Changing a minibinder against a bacterial deacylase

The target is a deacylase from Alphaproteobacteria.

Target sequence: MLKKFKLVLILLLIPHTLVMAKDNKSRLSLGGGIYNFMKHGSDGFNQSSTAYNVELFSGKKISNLVRPFVGFLGTDESAYYGYFGLSVDLYFFDCKCFVLTPSLAVGAYEDGDQIRMGNTIEFRSGGDFMYRFKNNVRVGVGVFHISNAGIGYRNPGSEQIIFKYQIPFR

Starting binder sequence: MSFEEFLEEVEELIDNDNLEKALALVIAYQFNHDFFGHDDHHDGHDFEHMVLSFLLIIKIAKKQQQ

Folding the sequences together gives this model.
């Protein structure tokens, strides 16, 4: 595990230039993937499931850097998560074609038949790893972790991996 | 690596304008904490870690703009 972790870190350090880009268009993000893919939870609620995701990113940025967004995630096991957050786009290479988008969000979670998260309010951290085409369509994957920060009756944590297709507008 | 050692190293990298390495360290540390840092019980340090990591990323991005 540590060797694979160090390999991922080394790949991120491969010479590539963090660059500036002006990207002031809103975008709609459609995604699908796996909820609770690390299979957290005790007793019969540790299953993963197919996740469906929609997000809307603002064309406007706070301080010319931080982009607000809203989102929704649902699963085949009737978990639901509606959230609002802040993101930062980090562009790489002269083409500005690789975009890393770290984000932090807060929202309301309903367990359904999935992992008992321990509280309605859940925080999300993670990011998107996206290829950005010249027409500003993006494709890639997001990886996220949700947690209630210990304010609930339990805080097991859960992870998501979401394949995303993002369409600019306005 | 302890949380305090992590913060110190990231700040040193930012101060030395080594922004790509600083970013990689923040991402790697957060990724390791999210996926391997707990058993099914999380005692609240994850929120502090989430917020601080995001703020460090903002700091890196703002310095890159300068």
């Amino acid at each position: 595990m540590l060797k694979k972790f160090k390999l991922v870190l080394i790949l991120l350090l491969i010479p590539h230039t963090l660059v500036m880009a002006k990207d002031n268009k809103s975008r709609l993000s459609l995604g699908g993937g796996i909820y609770n893919f690390m299979k957290h939870g005790s007793d019969g609620f540790n299953q993963s499931s197919t996740a469906y995701n929609v997000e809307l990113f603002s064309g406007k940025k706070i301080s010319n850097l931080v982009r607000p967004f809203v989102g929704f995630l649902g699963t085949d096991e009737s978990a639901y998560y509606g959230y609002f957050g802040l993101s930062v786009d980090l562009y790489f290479f002269d083409c500005k074609c690789f975009v890393l988008t770290p984000s932090l969000a807060v929202g309301a979670y309903e367990d359904g038949d999935q992992i008992r998260m321990g509280n309605t309010i859940e925080f999300r951290s993670g990011g998107d790893f996206m290829y950005r085409f010249k027409n500003n369509v993006r494709v890639g994957v997001g990886v996220f972790h949700i947690s209630n920060a210990g304010i609930g009756y339990r805080n097991p944590g859960s992870e998501q991996i979401i394949f995303k297709y993002q369409i600019p507008f306005r | 690596m302890s949380f305090e050692e992590f913060l110190e190293e990231v700040e040193e990298l930012i101060d030395n304008d080594n922004l790509e390495k600083a970013l990689a360290l923040v991402i790697a540390y957060q990724f390791n904490h999210d996926f391997f840092g707990h058993d099914d019980h999380h005692d609240g340090h994850d929120f502090e870690h989430m917020v601080l990591s995001f703020l460090l990323i903002i700091k890196i991005a703002k310095k890159q703009q300068q």

All structures and binding outcomes here are computed from modelled interfaces, not measured.

Q: Is the binder mutant Phe47Tyr/Phe54Leu/Ala61Leu expected to bind less well than the starting design?

A: Yes, far weaker binding is predicted, and the starting design remains the running best. In the binder's third helix, Phe54 covers the target's strand residues Leu86 to Val88 and Pro102 to Leu104, Phe47 meets target Phe123 and Ala149, and Ala61 meets target Leu65. The mutant cannot be placed reliably. Leucine may underfill the broad patch at binder position 54, but any of the changes could be responsible.

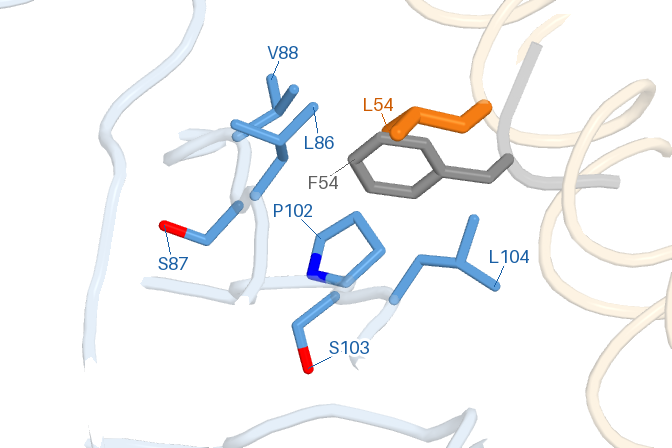
Phe54Leu near target Leu86, Val88, Pro102 and Leu104, with the old side chain gray, the new one orange and target residues blue. Each close-up shows one of several predicted models, with close polar atoms joined by dashes; the text counts only contacts that most of the models share.

Q: Rate Gln30Glu/His38Glu/Asp46Glu as positive, negative or null for predicted affinity.

A: Positive, most likely, and this mutant becomes the running best. Binder Asp46, in the third helix, hydrogen-bonds to target Ser147. The longer glutamate keeps that bond, adds one to target Asn155 and touches Ala149. Binder Glu30 and Glu38 make no lasting contact, so the extra reach is a plausible, though untested, explanation.

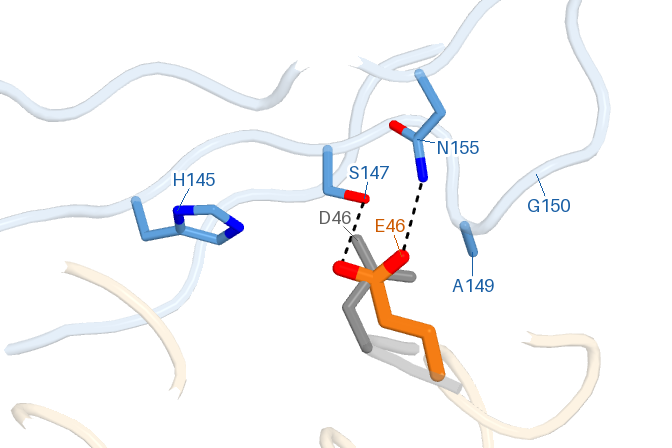
Asp46Glu with target Ser147, Ala149 and Asn155.

Q: Is the Ile27Leu/Asp34Val mutant predicted to bind less or more avidly than the running best?

A: About equally avidly, by prediction, so neither change is kept. In the binder's second helix, residue 27 trades target Leu100 for Leu90, and residue 34 trades target His145 for Val143 and Phe144. Gains and losses elsewhere seem to cancel too.

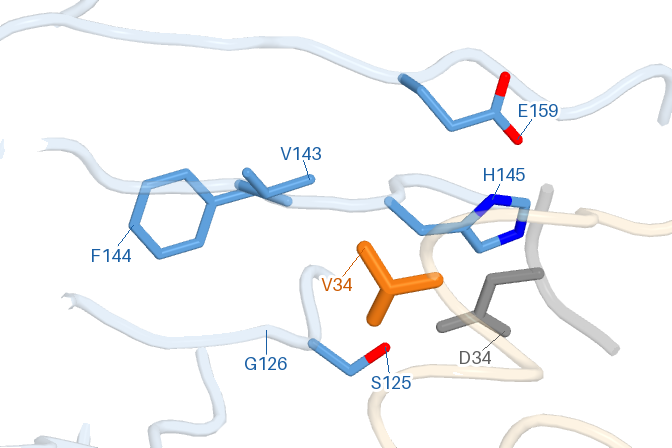
Asp34Val with target Val143, Phe144 and His145.

Q: Determine whether predicted binding rises after His41Arg/Phe47Asn/Phe54Trp.

A: No, it falls steeply, and the mutant is dropped. It has no dependable placement on the target. In the running best, the backbone of binder loop residue His41 bonds to target Asn155, while binder Phe47 and Phe54 cover largely nonpolar surface. Asparagine may be too polar and tryptophan too bulky there, but the effects cannot be separated.

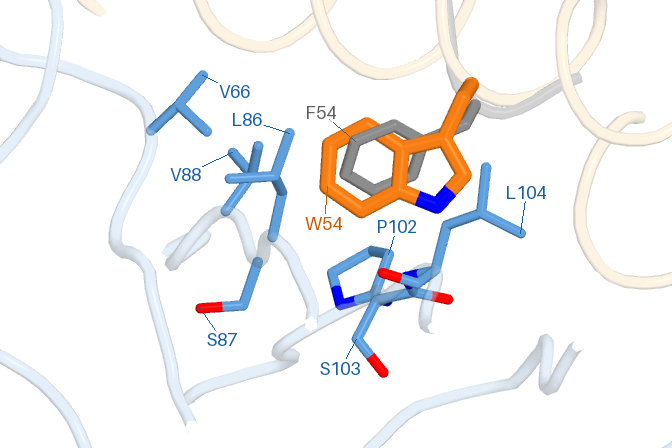
Phe54Trp laid onto the earlier design's pose, near target Leu86, Val88, Pro102 and Leu104.

Q: What's the predicted binding verdict on Phe31Tyr/Asp34Val/Phe36Leu?

A: Favorable: stronger binding is expected, making this the running best. Binder Tyr31 reaches target Leu7, and binder Val34 rests against target His145 while bonding to it through the backbone. Binder Leu36 only grazes target Met38, which the phenylalanine contacted, and binder Glu30 gains a hydrogen bond to target Ser125. Asp34Val was also in a neutral mutant, so the credit belongs to the combination.

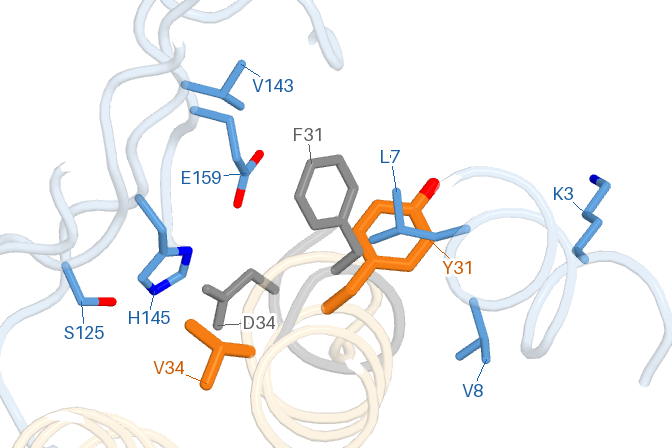
Asp34Val and Phe31Tyr with target Leu7, Val143 and His145.

Q: Is the Glu20Leu/Gly44Phe/Glu46Leu mutant predicted to be a weaker or stronger partner for the target?

A: Much weaker, the model predicts, and it is discarded. Binder Leu20 still touches target His16 and Leu18 but loses the glutamate's bond to the Leu18 backbone. Binder Leu46 meets target His145, giving up the bonds to Ser147 and Asn155, and binder Phe44 merely brushes target Ala149. Nonpolar side chains cannot replace these hydrogen bonds, which probably explains the loss.

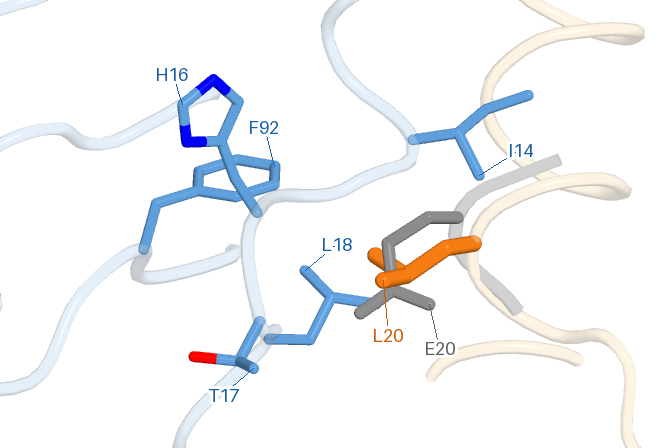
Glu20Leu with target His16, Thr17 and Leu18.

Q: Would Ala28Val/Asp40Glu/Phe54Leu be expected to bind less well than the running best?

A: Yes, much weaker binding is predicted, so nothing carries forward. The model finds no trustworthy arrangement. Before the changes, binder Ala28 touches target Val8 and binder Asp40 only skims target Asn155 and Pro156. Phe54Leu is shared with an earlier mutant that could not be placed, which makes the missing ring the chief suspect.

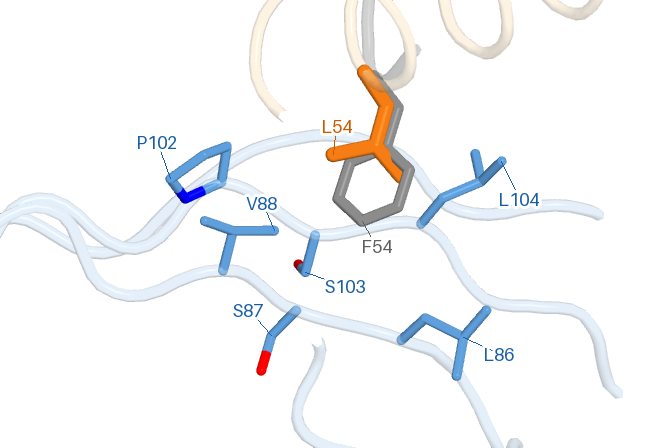
Phe54Leu with target Leu86, Val88, Pro102 and Leu104.

Q: Rate Phe47Met/Phe54Tyr/Gln64Leu as positive, negative or null for predicted affinity.

A: Strongly negative, most likely, and the running best stands. Binder Tyr54 bonds to the backbone of target Ser103 and Gly126 but leaves Leu86 to Val88, and the binder moves. Binder Met47 keeps target Phe123 but loses Ala149, while binder Leu64 forfeits bonds to the backbone of target Leu18 and Val19. The new hydrogen bonds apparently cannot repay these losses.

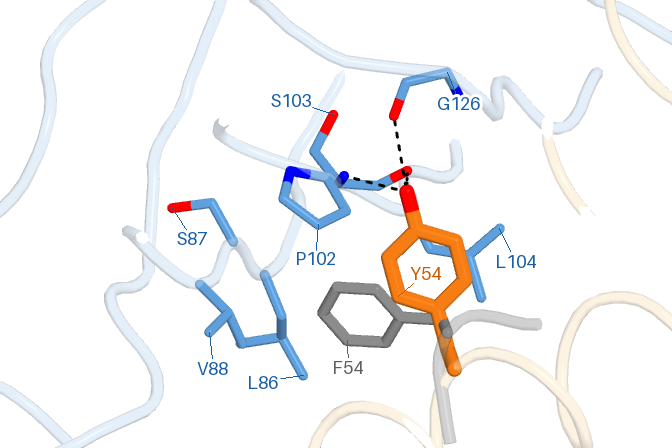
Phe54Tyr with target Pro102, Ser103, Leu104 and Gly126.

Q: Is the Ile57Ser/Ile58Val mutant predicted to bind less or more avidly than the running best?

A: More avidly, as modelled, so it becomes the running best. Both changes shrink side chains in the binder's third helix. Ser57 keeps target Pro102 and releases Val88, while binder Val58 extends from target Val66 to Leu65 and Val88. Binder Glu20 now meets target Phe92, Ile60 meets target Leu90, and Glu30 bonds to the backbone of target Gly126. Less bulk may let the helix settle better against the strands.

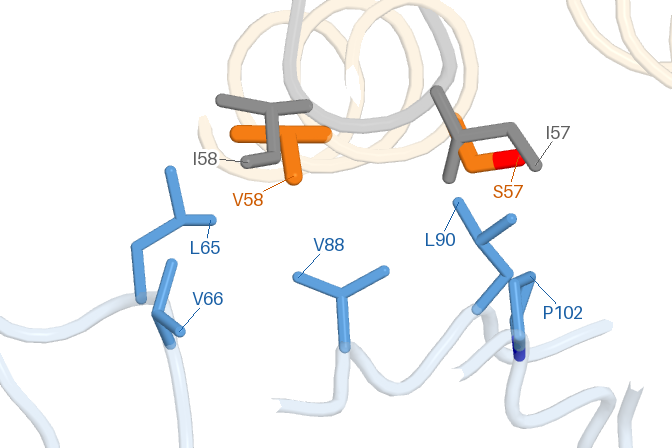
Ile58Val and Ile57Ser with target Leu65, Val66, Val88 and Pro102.

Q: Determine whether predicted binding rises after Met50Val/Gln65Thr.

A: No, it falls sharply, and both changes are left behind. Binder Met50, in the third helix, spans target Phe123, Ser125 and His145, whereas valine reaches only Ser125. Near the binder's end, Thr65 loses the glutamine's bond to the backbone of target Asn64 and its contact with target Leu65. Both replacements may simply be too short.

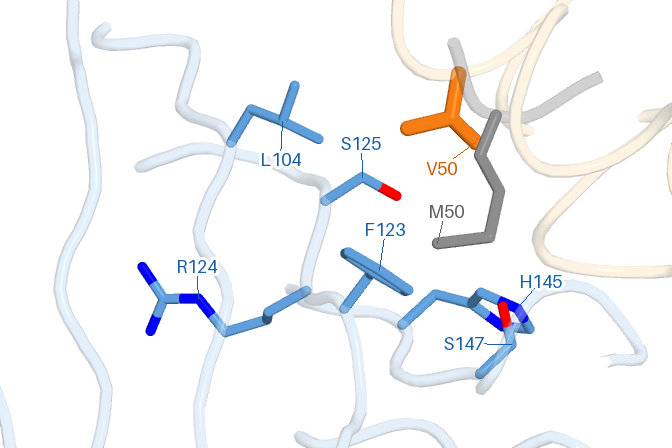
Met50Val with target Phe123, Ser125 and His145.

Q: What's the predicted binding verdict on Glu20His/Phe35Ile/Val51Met?

A: Unfavorable: far weaker binding is expected, and the mutant is set aside. Binder Phe35, in the second helix, lies across target Gly126, Val143 to His145, and Glu159, but isoleucine holds none of them. Binder His20 hardly meets target Phe92, and the binder shifts. Binder Met51 gains target Leu104, seemingly little compensation for the lost ring.

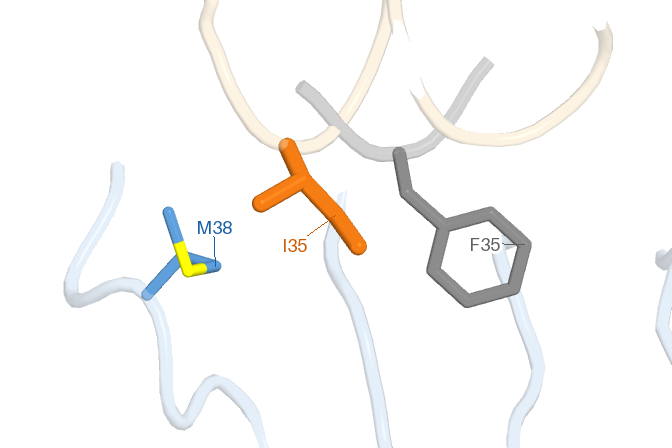
Phe35Ile with target Met38, the old binder laid onto the new pose.

Q: Is the Val34His/Met50Gln/Ile60Leu mutant predicted to be a weaker or stronger partner for the target?

A: Far weaker, by prediction, so it is not kept. Binder His34 still touches target His145 but loses the backbone bond, binder Gln50 retains only target Ser125, and binder Leu60 slips from target Leu90 as the pose changes. Glutamine is about as long as methionine, so nonpolar character may matter at binder position 50 too.

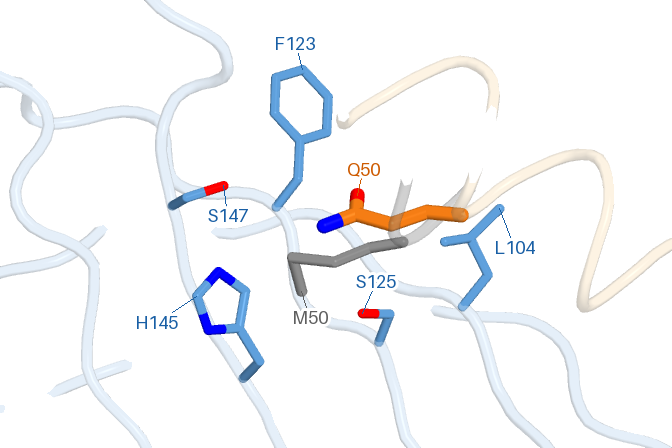
Met50Gln with target Phe123, Ser125 and His145, the old binder laid onto the new pose.

Q: Would Leu23Met/Asp39Ile/Val51Trp be expected to bind less well than the running best?

A: No, comparable binding is predicted, and the running best is unchanged. Binder Met23 keeps target Leu90 and exchanges Phe92 and Leu100 for Pro102. Binder loop residue 39 loses its hydrogen bond to target His40, while binder Trp51 gains target Leu104. These positions seem tolerant, although a gain could be masking a loss.

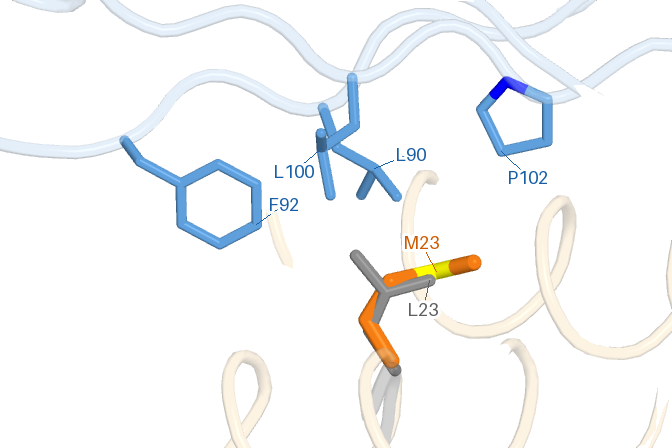
Leu23Met with target Leu90, Phe92, Leu100 and Pro102.

Q: Rate Ile27Met/Met50Val as positive, negative or null for predicted affinity.

A: Strongly negative, most likely, and neither change stays. Binder Met27 finds target Phe129, where isoleucine had no stable partner. Binder Val50 touches target Leu104 and Ser125 but again loses Phe123 and His145, and the binder is displaced. Every replacement of Met50 has lost these rings, suggesting that its long, flexible, nonpolar side chain matters.

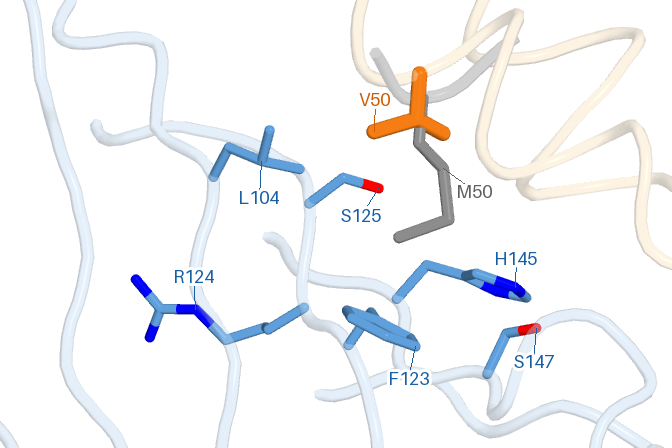
Met50Val with target Leu104, Phe123, Ser125 and His145.

Q: Is the Asp39His/Lys62Glu/Gln65Arg mutant predicted to bind less or more avidly than the running best?

A: Less avidly, as computed, so it is dropped. Binder His39 loses target His40, and in a shifted pose binder Glu62 leaves target Leu65 for His16 and the Thr17 backbone. Binder Arg65 bonds to the backbone of target Asp89 instead of Asn64, but sits near target Lys61, where like charges may repel. Loss of the His40 bond is a doubtful explanation alone, since the mutant carrying Asp39Ile tolerated it.

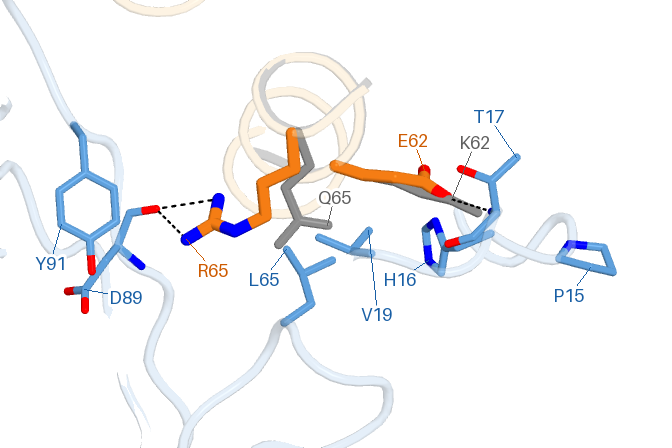
Gln65Arg and Lys62Glu with target His16, Thr17, Leu65 and Asp89, the old binder laid onto the new pose.

Q: Determine whether predicted binding rises after Glu30Gln/Asn32Glu/Ser53Ile.

A: No, it falls greatly, and the running best holds. Binder Glu30, in the second helix, bonds to target Ser125 and the Gly126 backbone, whereas glutamine only brushes Ser125. Binder positions 32 and 53 have no lasting target contact before or after. The carboxylate, a strong hydrogen-bond acceptor, thus looks important, though the other changes could act indirectly.

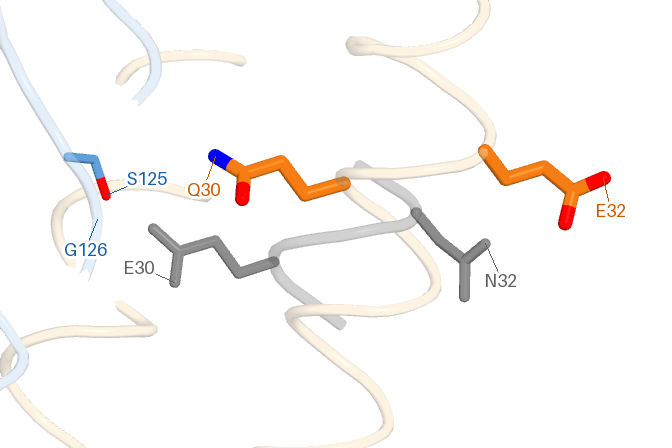
Glu30Gln and Asn32Glu with target Ser125 and Gly126.

Q: What's the predicted binding verdict on Ala61Leu/Gln64Val?

A: Unfavorable: weaker binding is expected, and the changes are discarded. Binder Ala61 fits against target Val88 and Leu90, while leucine keeps Leu90 but swaps Val88 for Leu65. Binder Val64 loses the glutamine's contacts with target Leu90 and Tyr91, including a bond to the Tyr91 backbone. The binder shifts, perhaps through crowding, the missing bond or both.

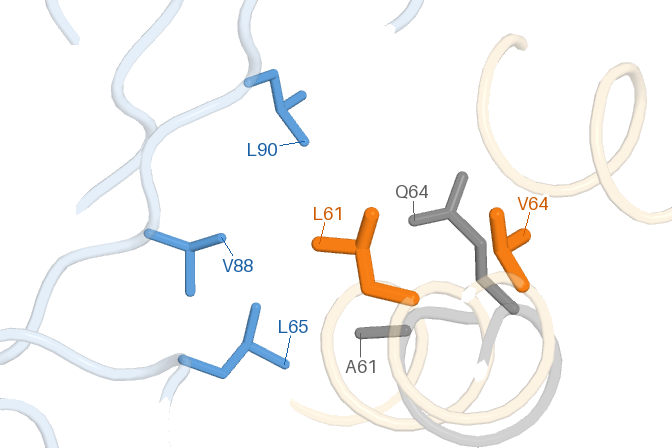
Ala61Leu and Gln64Val with target Leu65, Val88 and Leu90, the old binder laid onto the new pose.

Q: Is the Phe35Met/Phe47Leu/Phe54Leu mutant predicted to be a weaker or stronger partner for the target?

A: Much weaker, it appears from the model, so it is not adopted. As the binder moves, its Met35 keeps only target Glu159 and adds a backbone bond to target His40. Binder Leu54 keeps only target Leu86 and Leu104. Binder Leu47 preserves target Phe123 and Ala149, so the lost ring coverage at 35 and 54 is the likelier cause.

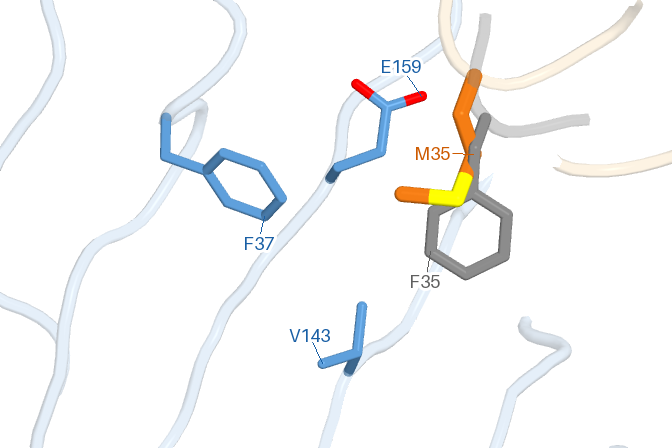
Phe35Met with target Phe37, Val143 and Glu159, the old binder laid onto the new pose.

Q: Would Leu23Ala/Glu30Met/Phe47Gly be expected to bind less well than the running best?

A: Yes, far weaker binding is predicted, and the mutant is dropped. Binder Ala23 keeps target Leu90 and Phe92 but loses Leu100, binder Met30 forfeits the bonds to target Ser125 and Gly126, and binder Gly47 holds nothing. The pose changes, and glycine may also loosen the third helix.

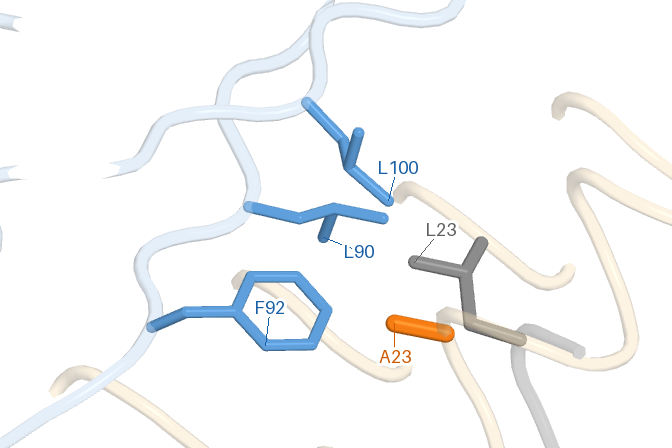
Leu23Ala with target Leu90, Phe92 and Leu100.

The overall best design carries Gln30Glu/Phe31Tyr/Asp34Val/Phe36Leu/His38Glu/Asp46Glu/Ile57Ser/Ile58Val. It is predicted to bind far better than the starting design, with a confidently modelled interface.

Final binder sequence: MSFEEFLEEVEELIDNDNLEKALALVIAYEYNHVFLGEDDHHDGHEFEHMVLSFLLSVKIAKKQQQ

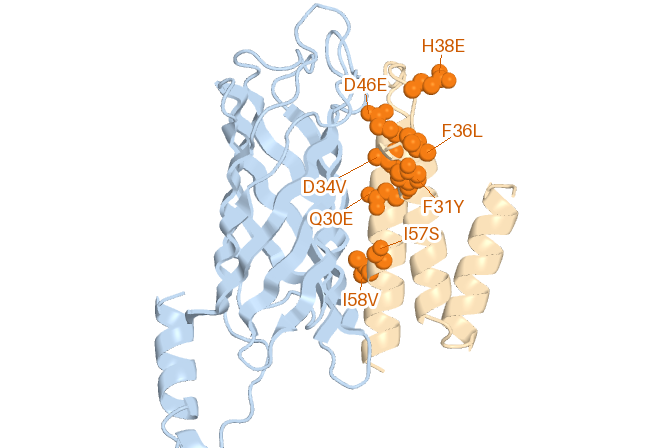
The final complex, target pale blue and binder pale orange, with side chains that differ from the start as orange spheres.

On this target, the predictions favor broad nonpolar coverage of the strands, supported by hydrogen bonds, although no change was tested alone. They favor phenylalanine at binder position 54 over the patch from target Leu86 to Val88 and Pro102 to Leu104, at 35 over target Val143 to His145, and, less certainly, at 47 beside target Phe123. Binder Met50 bridges target Phe123 and His145, and binder Leu23 meets target Leu90, Phe92 and Leu100.

They also favor glutamate at binder position 30 for target Ser125 and Gly126 and at 46 for target Ser147 and Asn155, glutamines at 64 and 65 to reach the target's backbone, and compact residues at 34, 57, 58 and 61. They argue against replacing the binder's Phe35, Phe54 or Met50, removing the charge from its Glu30 or Glu46, adding bulk at its position 61, and possibly placing a positive charge near target Lys61.